# Nanobody design against Cas2

The target is the CRISPR-associated endoribonuclease Cas2 from Clostridiaceae bacterium.

Target sequence: MLVLVSYDVETKNLQGQRRLRKISRICLKYGIRVQNSVFECHVNASQKITLTQEILSVADLTCDSIRIYEMGNRYKGRVEHYGIKSTDDVKSDVIIV

Starting nanobody, numbered sequentially: QVQLVESGGGSVQAGGSLRLSCVASGDDFDLIWVGWFRQAPGKEREGVAALNNLNGKTYYADSVKGRFTVSLDNAKNTVYLQMNSLKPEDTALYYCAAVVFLLNPSSGPEFKFYWGQGTQVTVSA

Predicted structure:
Amino acid sequence: MLVLVSYDVETKNLQGQRRLRKISRICLKYGIRVQNSVFECHVNASQKITLTQEILSVADLTCDSIRIYEMGNRYKGRVEHYGIKSTDDVKSDVIIV
Amino acid sequence: QVQLVESGGGSVQAGGSLRLSCVASGDDFDLIWVGWFRQAPGKEREGVAALNNLNGKTYYADSVKGRFTVSLDNAKNTVYLQMNSLKPEDTALYYCAAVVFLLNPSSGPEFKFYWGQGTQVTVSA
Repeated sequence: MLVLVSYDVETKNLQGQRRLRKISRICLKYGIRVQNSVFECHVNASQKITLTQEILSVADLTCDSIRIYEMGNRYKGRVEHYGIKSTDDVKSDVIIV
Repeated sequence: QVQLVESGGGSVQAGGSLRLSCVASGDDFDLIWVGWFRQAPGKEREGVAALNNLNGKTYYADSVKGRFTVSLDNAKNTVYLQMNSLKPEDTALYYCAAVVFLLNPSSGPEFKFYWGQGTQVTVSA
């Protein structure tokens, strides 16, 4: 299934930047970064449970916001991307976190 | 502080049932998210079942769906995993995990993540 992870954290804070880096490493085990704080992960049901646990073990839920969307297995053609940035450009955005 | 203690593991023949319990203990806390994980010898730890206590949704690995049921007794702060139609492939060390909300008198609201120590489940053919 495709799982979209959105992690909203204050990036001016050094601790928040560290948490975002940790969340990114977790999500990149299963997928790609598609925006600064948005990840597309390809997981089975067990991996989705594990992914959720790993994110929650790092997050500071008093000041962070996390959204996890299950897109199901029929997501092809349901994702649209507009703008000059693409998934191929994601590695050049390493300083934005 | 919160502690998670699992119990209810043991040996059972294939086709049998077990109920695991995970008791959360401590002062003035709420369970937000709970999960069951397992690790068989030579394999990576895997997610088995989870419950989001904010919306009541439950989640199951495909290998256990229809056989296992996760539930929570909020009055007892106890998470259960009912395991039916057990198979030798279910043999593993089972762990519970939780996200807990605490109101710390000195620092205010906190969300903390805890693991239990694990309980062994052995299913013989």

All structures and binding effects here are computational predictions, not experimental measurements.

## CDR3 position 113 and CDR2 position 59

Round 1 makes F113Y in the nanobody's CDR3, and the variant is predicted to bind much worse than the starting design. Phe113 rests against Gln53 and Ser57 on a target helix. With the hydroxyl added, the complex cannot be modelled reliably, so the cause is unclear.

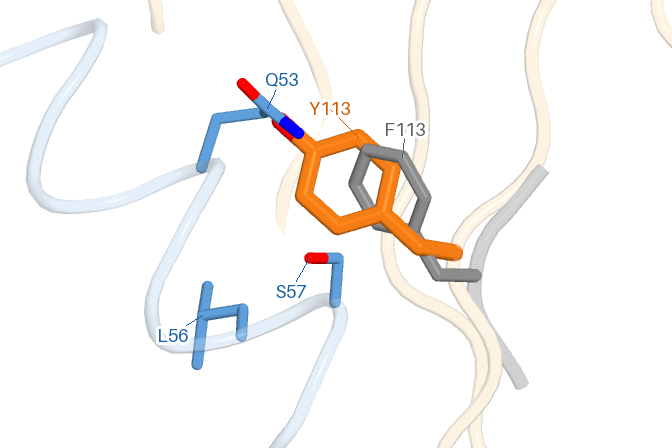
F113Y overlaid on the earlier pose near target Gln53, Leu56 and Ser57, with the old side chain gray, the new one orange and the target blue. Each close-up shows one of several predicted models, with close polar atoms joined by dashes; the description keeps to bonds found in a majority of the models.

Round 2 tries F113L, which also scores far below the incumbent. No dependable pose emerges. Leucine stays hydrophobic but may lack the broad face that phenylalanine offers the target's Gln53 and Ser57.

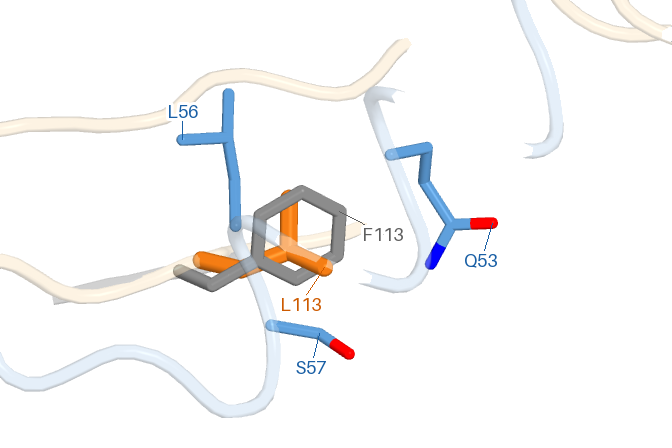
F113L overlaid on the earlier pose, with target Gln53, Leu56 and Ser57.

In round 3, Y59L in CDR2 scores level with the incumbent and is not kept. Tyr59 lies against the target's Ile49, and leucine preserves that contact while also reaching Ala45 and Lys48. The ring appears dispensable, but the wider reach brings no evident gain.

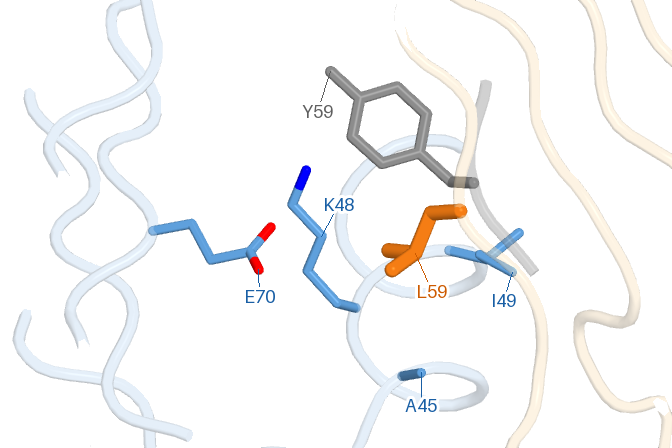
Y59L with target Ala45, Lys48, Ile49 and Glu70.

## CDR3 at the target's Leu61–Thr62 loop

E110A, in round 4, is expected to hurt binding. Glu110 only grazes the target's Thr62, yet the alanine variant has no reliable pose. So faint a contact does not explain the loss; the glutamate may help shape CDR3.

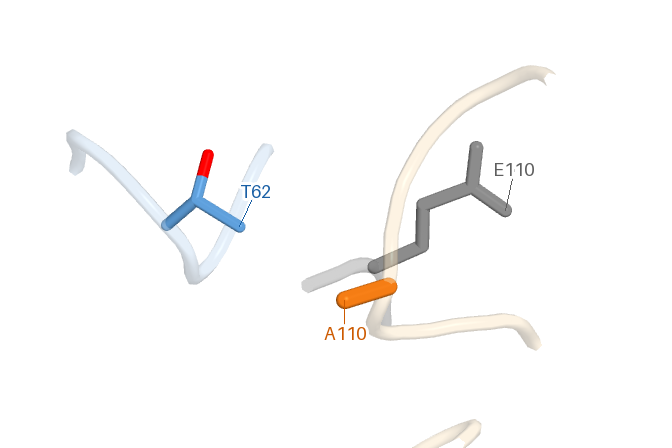
E110A with target Thr62.

Round 5 introduces F111P, and the variant is predicted to bind worse. Phe111 covers the target's Leu61 and Thr62, whereas with proline the binding arrangement becomes uncertain. Proline removes the aromatic surface and restricts the backbone, and either could matter.

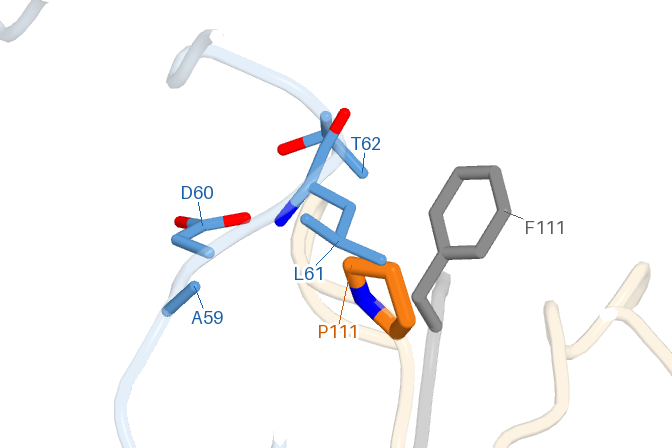
F111P overlaid on the earlier pose, with target Ala59, Asp60, Leu61 and Thr62.

In round 6, F111Y scores above the incumbent and replaces it. Tyrosine meets the same target residues, Leu61 and Thr62. Its hydroxyl may suit this partly polar loop, although no new hydrogen bond appears to account for the gain.

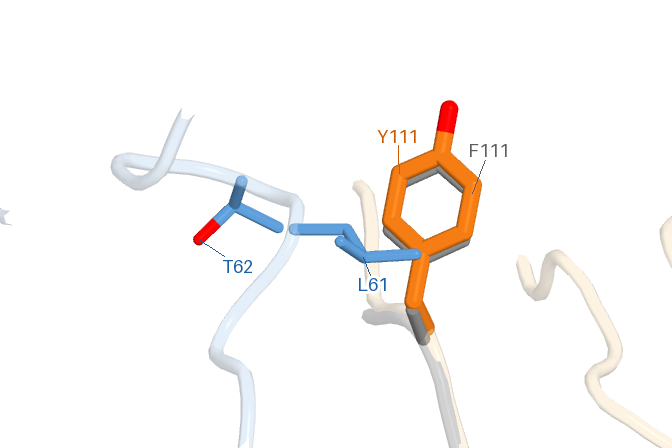
F111Y with target Leu61 and Thr62.

Round 7 tests Y111I, which is predicted to bind far worse. Tyr111's contacts with the target loop give way to a complex that cannot be placed with confidence. Alongside the proline result, this suggests that the site needs a flat ring, not merely a hydrophobic group.

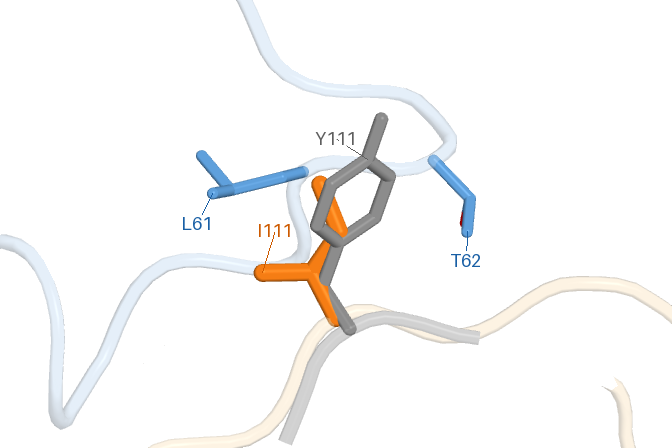
Y111I overlaid on the earlier pose, with target Leu61 and Thr62.

## CDR1, CDR2 and the target helix

L31F, the CDR1 mutation in round 8, is expected to help and joins the incumbent. Neither leucine nor phenylalanine here touches the target consistently, so the contacts offer no explanation. The larger side chain might support the loop from within.

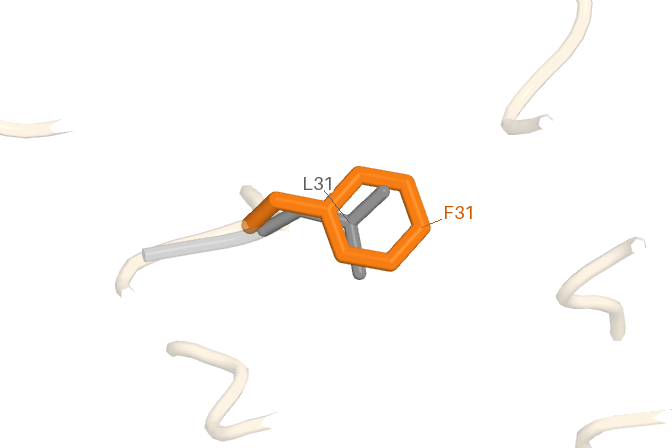
L31F, with no target residue near enough to draw.

Round 9 makes W33F in CDR1, and it scores far below the incumbent. Trp33 spans Thr52, Gln53 and Leu56 on the target helix, while phenylalanine keeps Thr52 and Leu56 but loses Gln53. The larger indole seems necessary to cover this stretch.

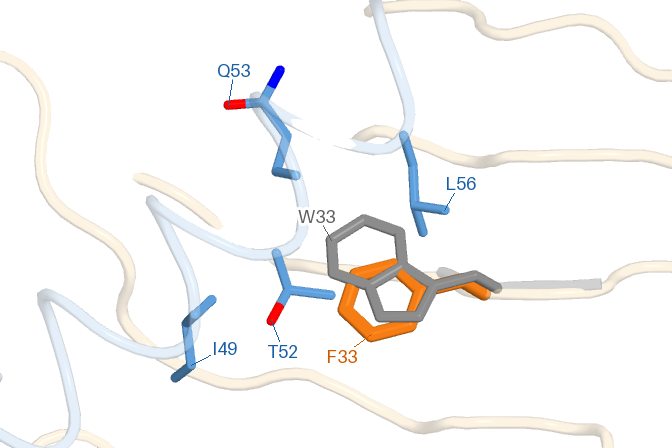
W33F with target Ile49, Thr52, Gln53 and Leu56.

With A50L in round 10, the nanobody is predicted to bind much worse. Ala50, in CDR2, sits against the target's Ile49, and the leucine variant finds no convincing pose. There is probably little room beyond a methyl group.

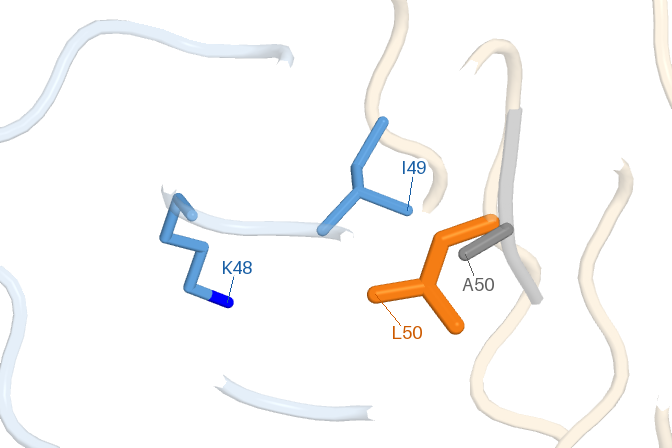
A50L with target Lys48 and Ile49.

Round 11 tries A50T, which is also expected to hurt badly. Alanine's contact with the target's Ile49 again gives way to an uncertain pose. Threonine is smaller than leucine, but its branch may still crowd the site, and its hydroxyl is a poor match for isoleucine.

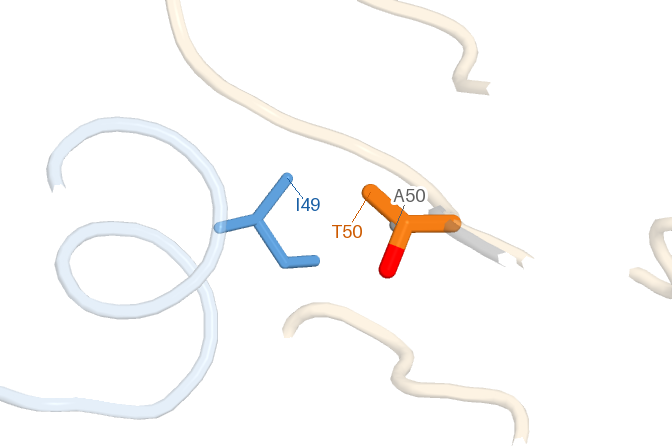
A50T overlaid on the earlier pose, with target Ile49.

In round 12, D28T in CDR1 is predicted to bind better and is carried forward. Position 28 has no persistent target contact before or after. Removing a negative charge from this acidic loop could help indirectly, but the contacts do not show how.

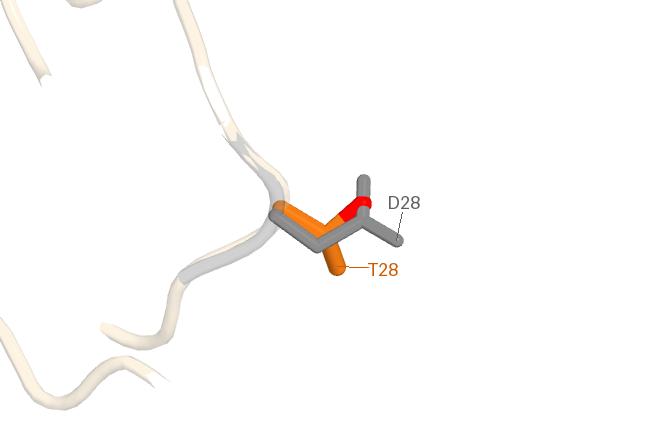
D28T, with no target residue near enough to draw.

## CDR3 and the edges of the interface

Round 13 combines P109Q/Y111W/F113Y in CDR3 and scores far below the incumbent. Gln109 loses proline's light touch on the target's Thr62, while Trp111 still covers Leu61 and Thr62. Tyr113 keeps its contacts with the target's Gln53 and Ser57 and adds a hydrogen bond to Gln53, so tyrosine can fit here, yet that bond does not rescue the design. F113Y is a suspect given round 1, though the other mutations may contribute.

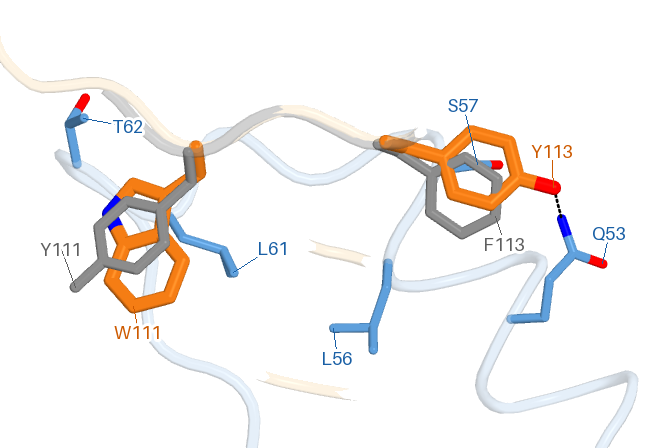
F113Y and Y111W with target Gln53, Leu56, Ser57, Leu61 and Thr62.

V99Y, in round 14, scores about even with the incumbent, which stays. Val99 in CDR3 contacts the target's Leu56, and tyrosine extends to Leu61 as well. The nanobody's Trp33 also gains the target's Ile49. There is evidently room for a larger residue, but the added contact brings no clear advantage.

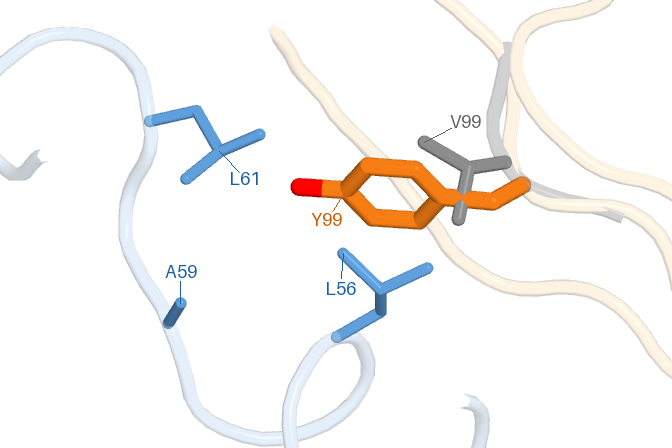
V99Y with target Leu56, Ala59 and Leu61.

Round 15 combines D30R/V99L/P109N, which is predicted to bind better and becomes the incumbent. Arg30 in CDR1, like the aspartate before it, makes no lasting target contact. Leu99 keeps valine's hydrophobic contact with the target's Leu56, and Asn109 brushes Thr62 as proline did. The nanobody's Trp33 picks up the target's Ile49, but that also happened without benefit in round 14. A less acidic CDR1 or a closer fit at position 99 could be responsible, and no single mutation can be credited.

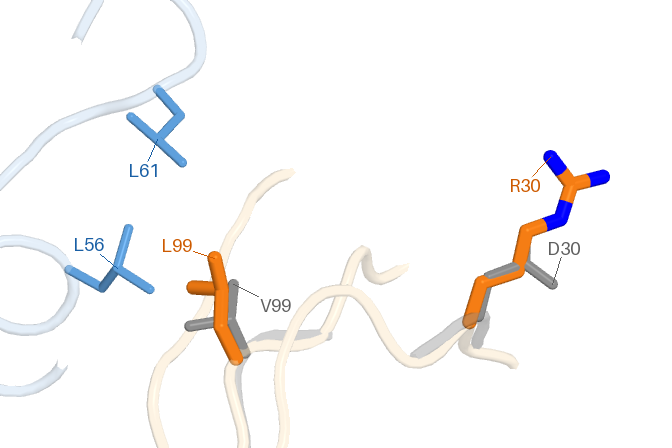
V99L and D30R with target Leu56 and Leu61.

In round 16, Y59Q is expected to make little difference and is not adopted. Glutamine keeps tyrosine's contact with the target's Ile49, leans on Lys48 and forms hydrogen bonds to Lys48 and Glu70. Meanwhile, the nanobody's Lys57 comes close to the target's Lys48. Repulsion between these lysines, or the cost of stripping water from polar groups, may offset the new bonds.

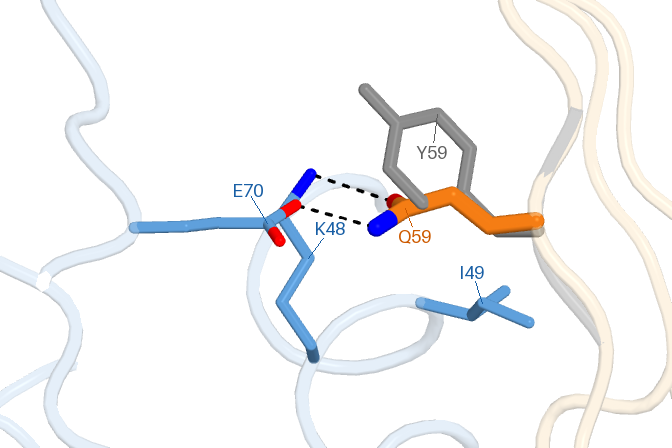
Y59Q with target Lys48, Ile49 and Glu70.

Round 17 makes W33V/Y59D/L99I, and the variant is predicted to bind far worse. Trp33 covered the target's Ile49, Thr52, Gln53 and Leu56, whereas valine only just reaches Leu56. Asp59 retains the contact with the target's Ile49 and forms a salt bridge with Lys48, but sits near the like-charged Glu70. Ile99 still meets the target's Leu56, while the nanobody's Phe113 loses it. Losing the indole is a plausible main cause given round 9, though this combination does not isolate it.

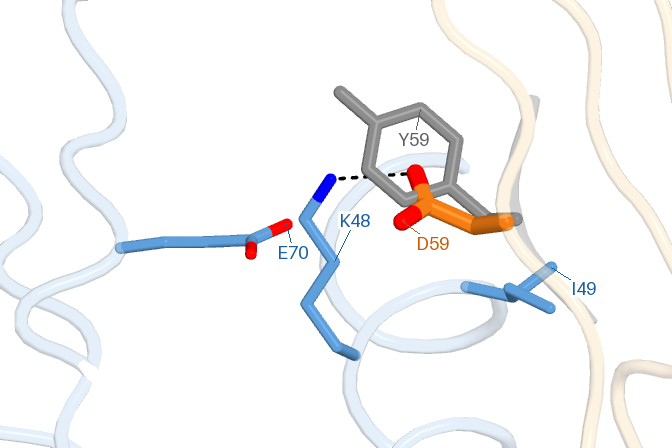
Y59D with target Lys48, Ile49 and Glu70.

## The resulting complex

The best design is the one from round 15, carrying D28T/D30R/L31F/V99L/P109N/F111Y. It is predicted to bind far better than the start, and its interface is modelled with confidence.

Final nanobody: QVQLVESGGGSVQAGGSLRLSCVASGDTFRFIWVGWFRQAPGKEREGVAALNNLNGKTYYADSVKGRFTVSLDNAKNTVYLQMNSLKPEDTALYYCAALVFLLNPSSGNEYKFYWGQGTQVTVSA

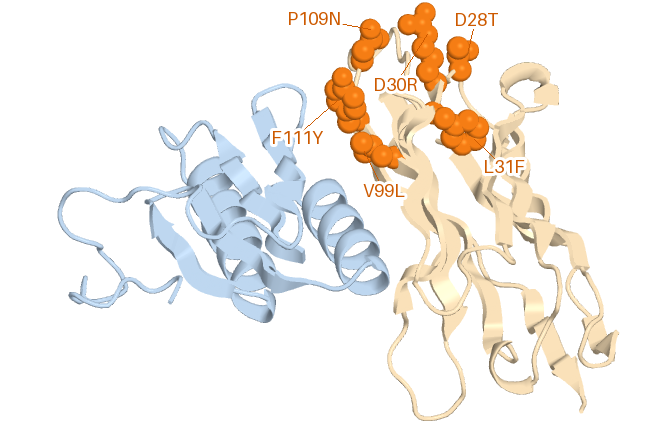
The final complex, with the target pale blue, the nanobody pale orange and side chains that differ from the start as orange spheres.

## What the predictions favor

The predictions favor broad, largely aromatic coverage of the target helix around Ile49, Gln53 and Leu56. On the nanobody, that means tryptophan at 33, phenylalanine at 113 and a small alanine at 50. At 99, valine, tyrosine and leucine all reach the target's Leu56. The target's Leu61–Thr62 loop is best served by a ring at nanobody position 111, with tyrosine ahead of phenylalanine.

The framework also takes part, although it was never varied. Its Phe37 and Trp115 meet the target's Gln53, its Ala61 meets Ser46, and its Gly47 backbone forms hydrogen bonds to Ser46 and Thr50. In CDR2, Lys57 makes a salt bridge with the target's Glu70, while position 59 accepts tyrosine, leucine or glutamine about equally. Away from the contacts, the predictions prefer Thr28 and Phe31 in CDR1.

They argue against shrinking the nanobody's Trp33, enlarging Ala50, trimming Glu110 to alanine, removing the ring at 111, or replacing Phe113 with leucine or tyrosine. Extra contacts and hydrogen bonds do not by themselves signal better predicted binding.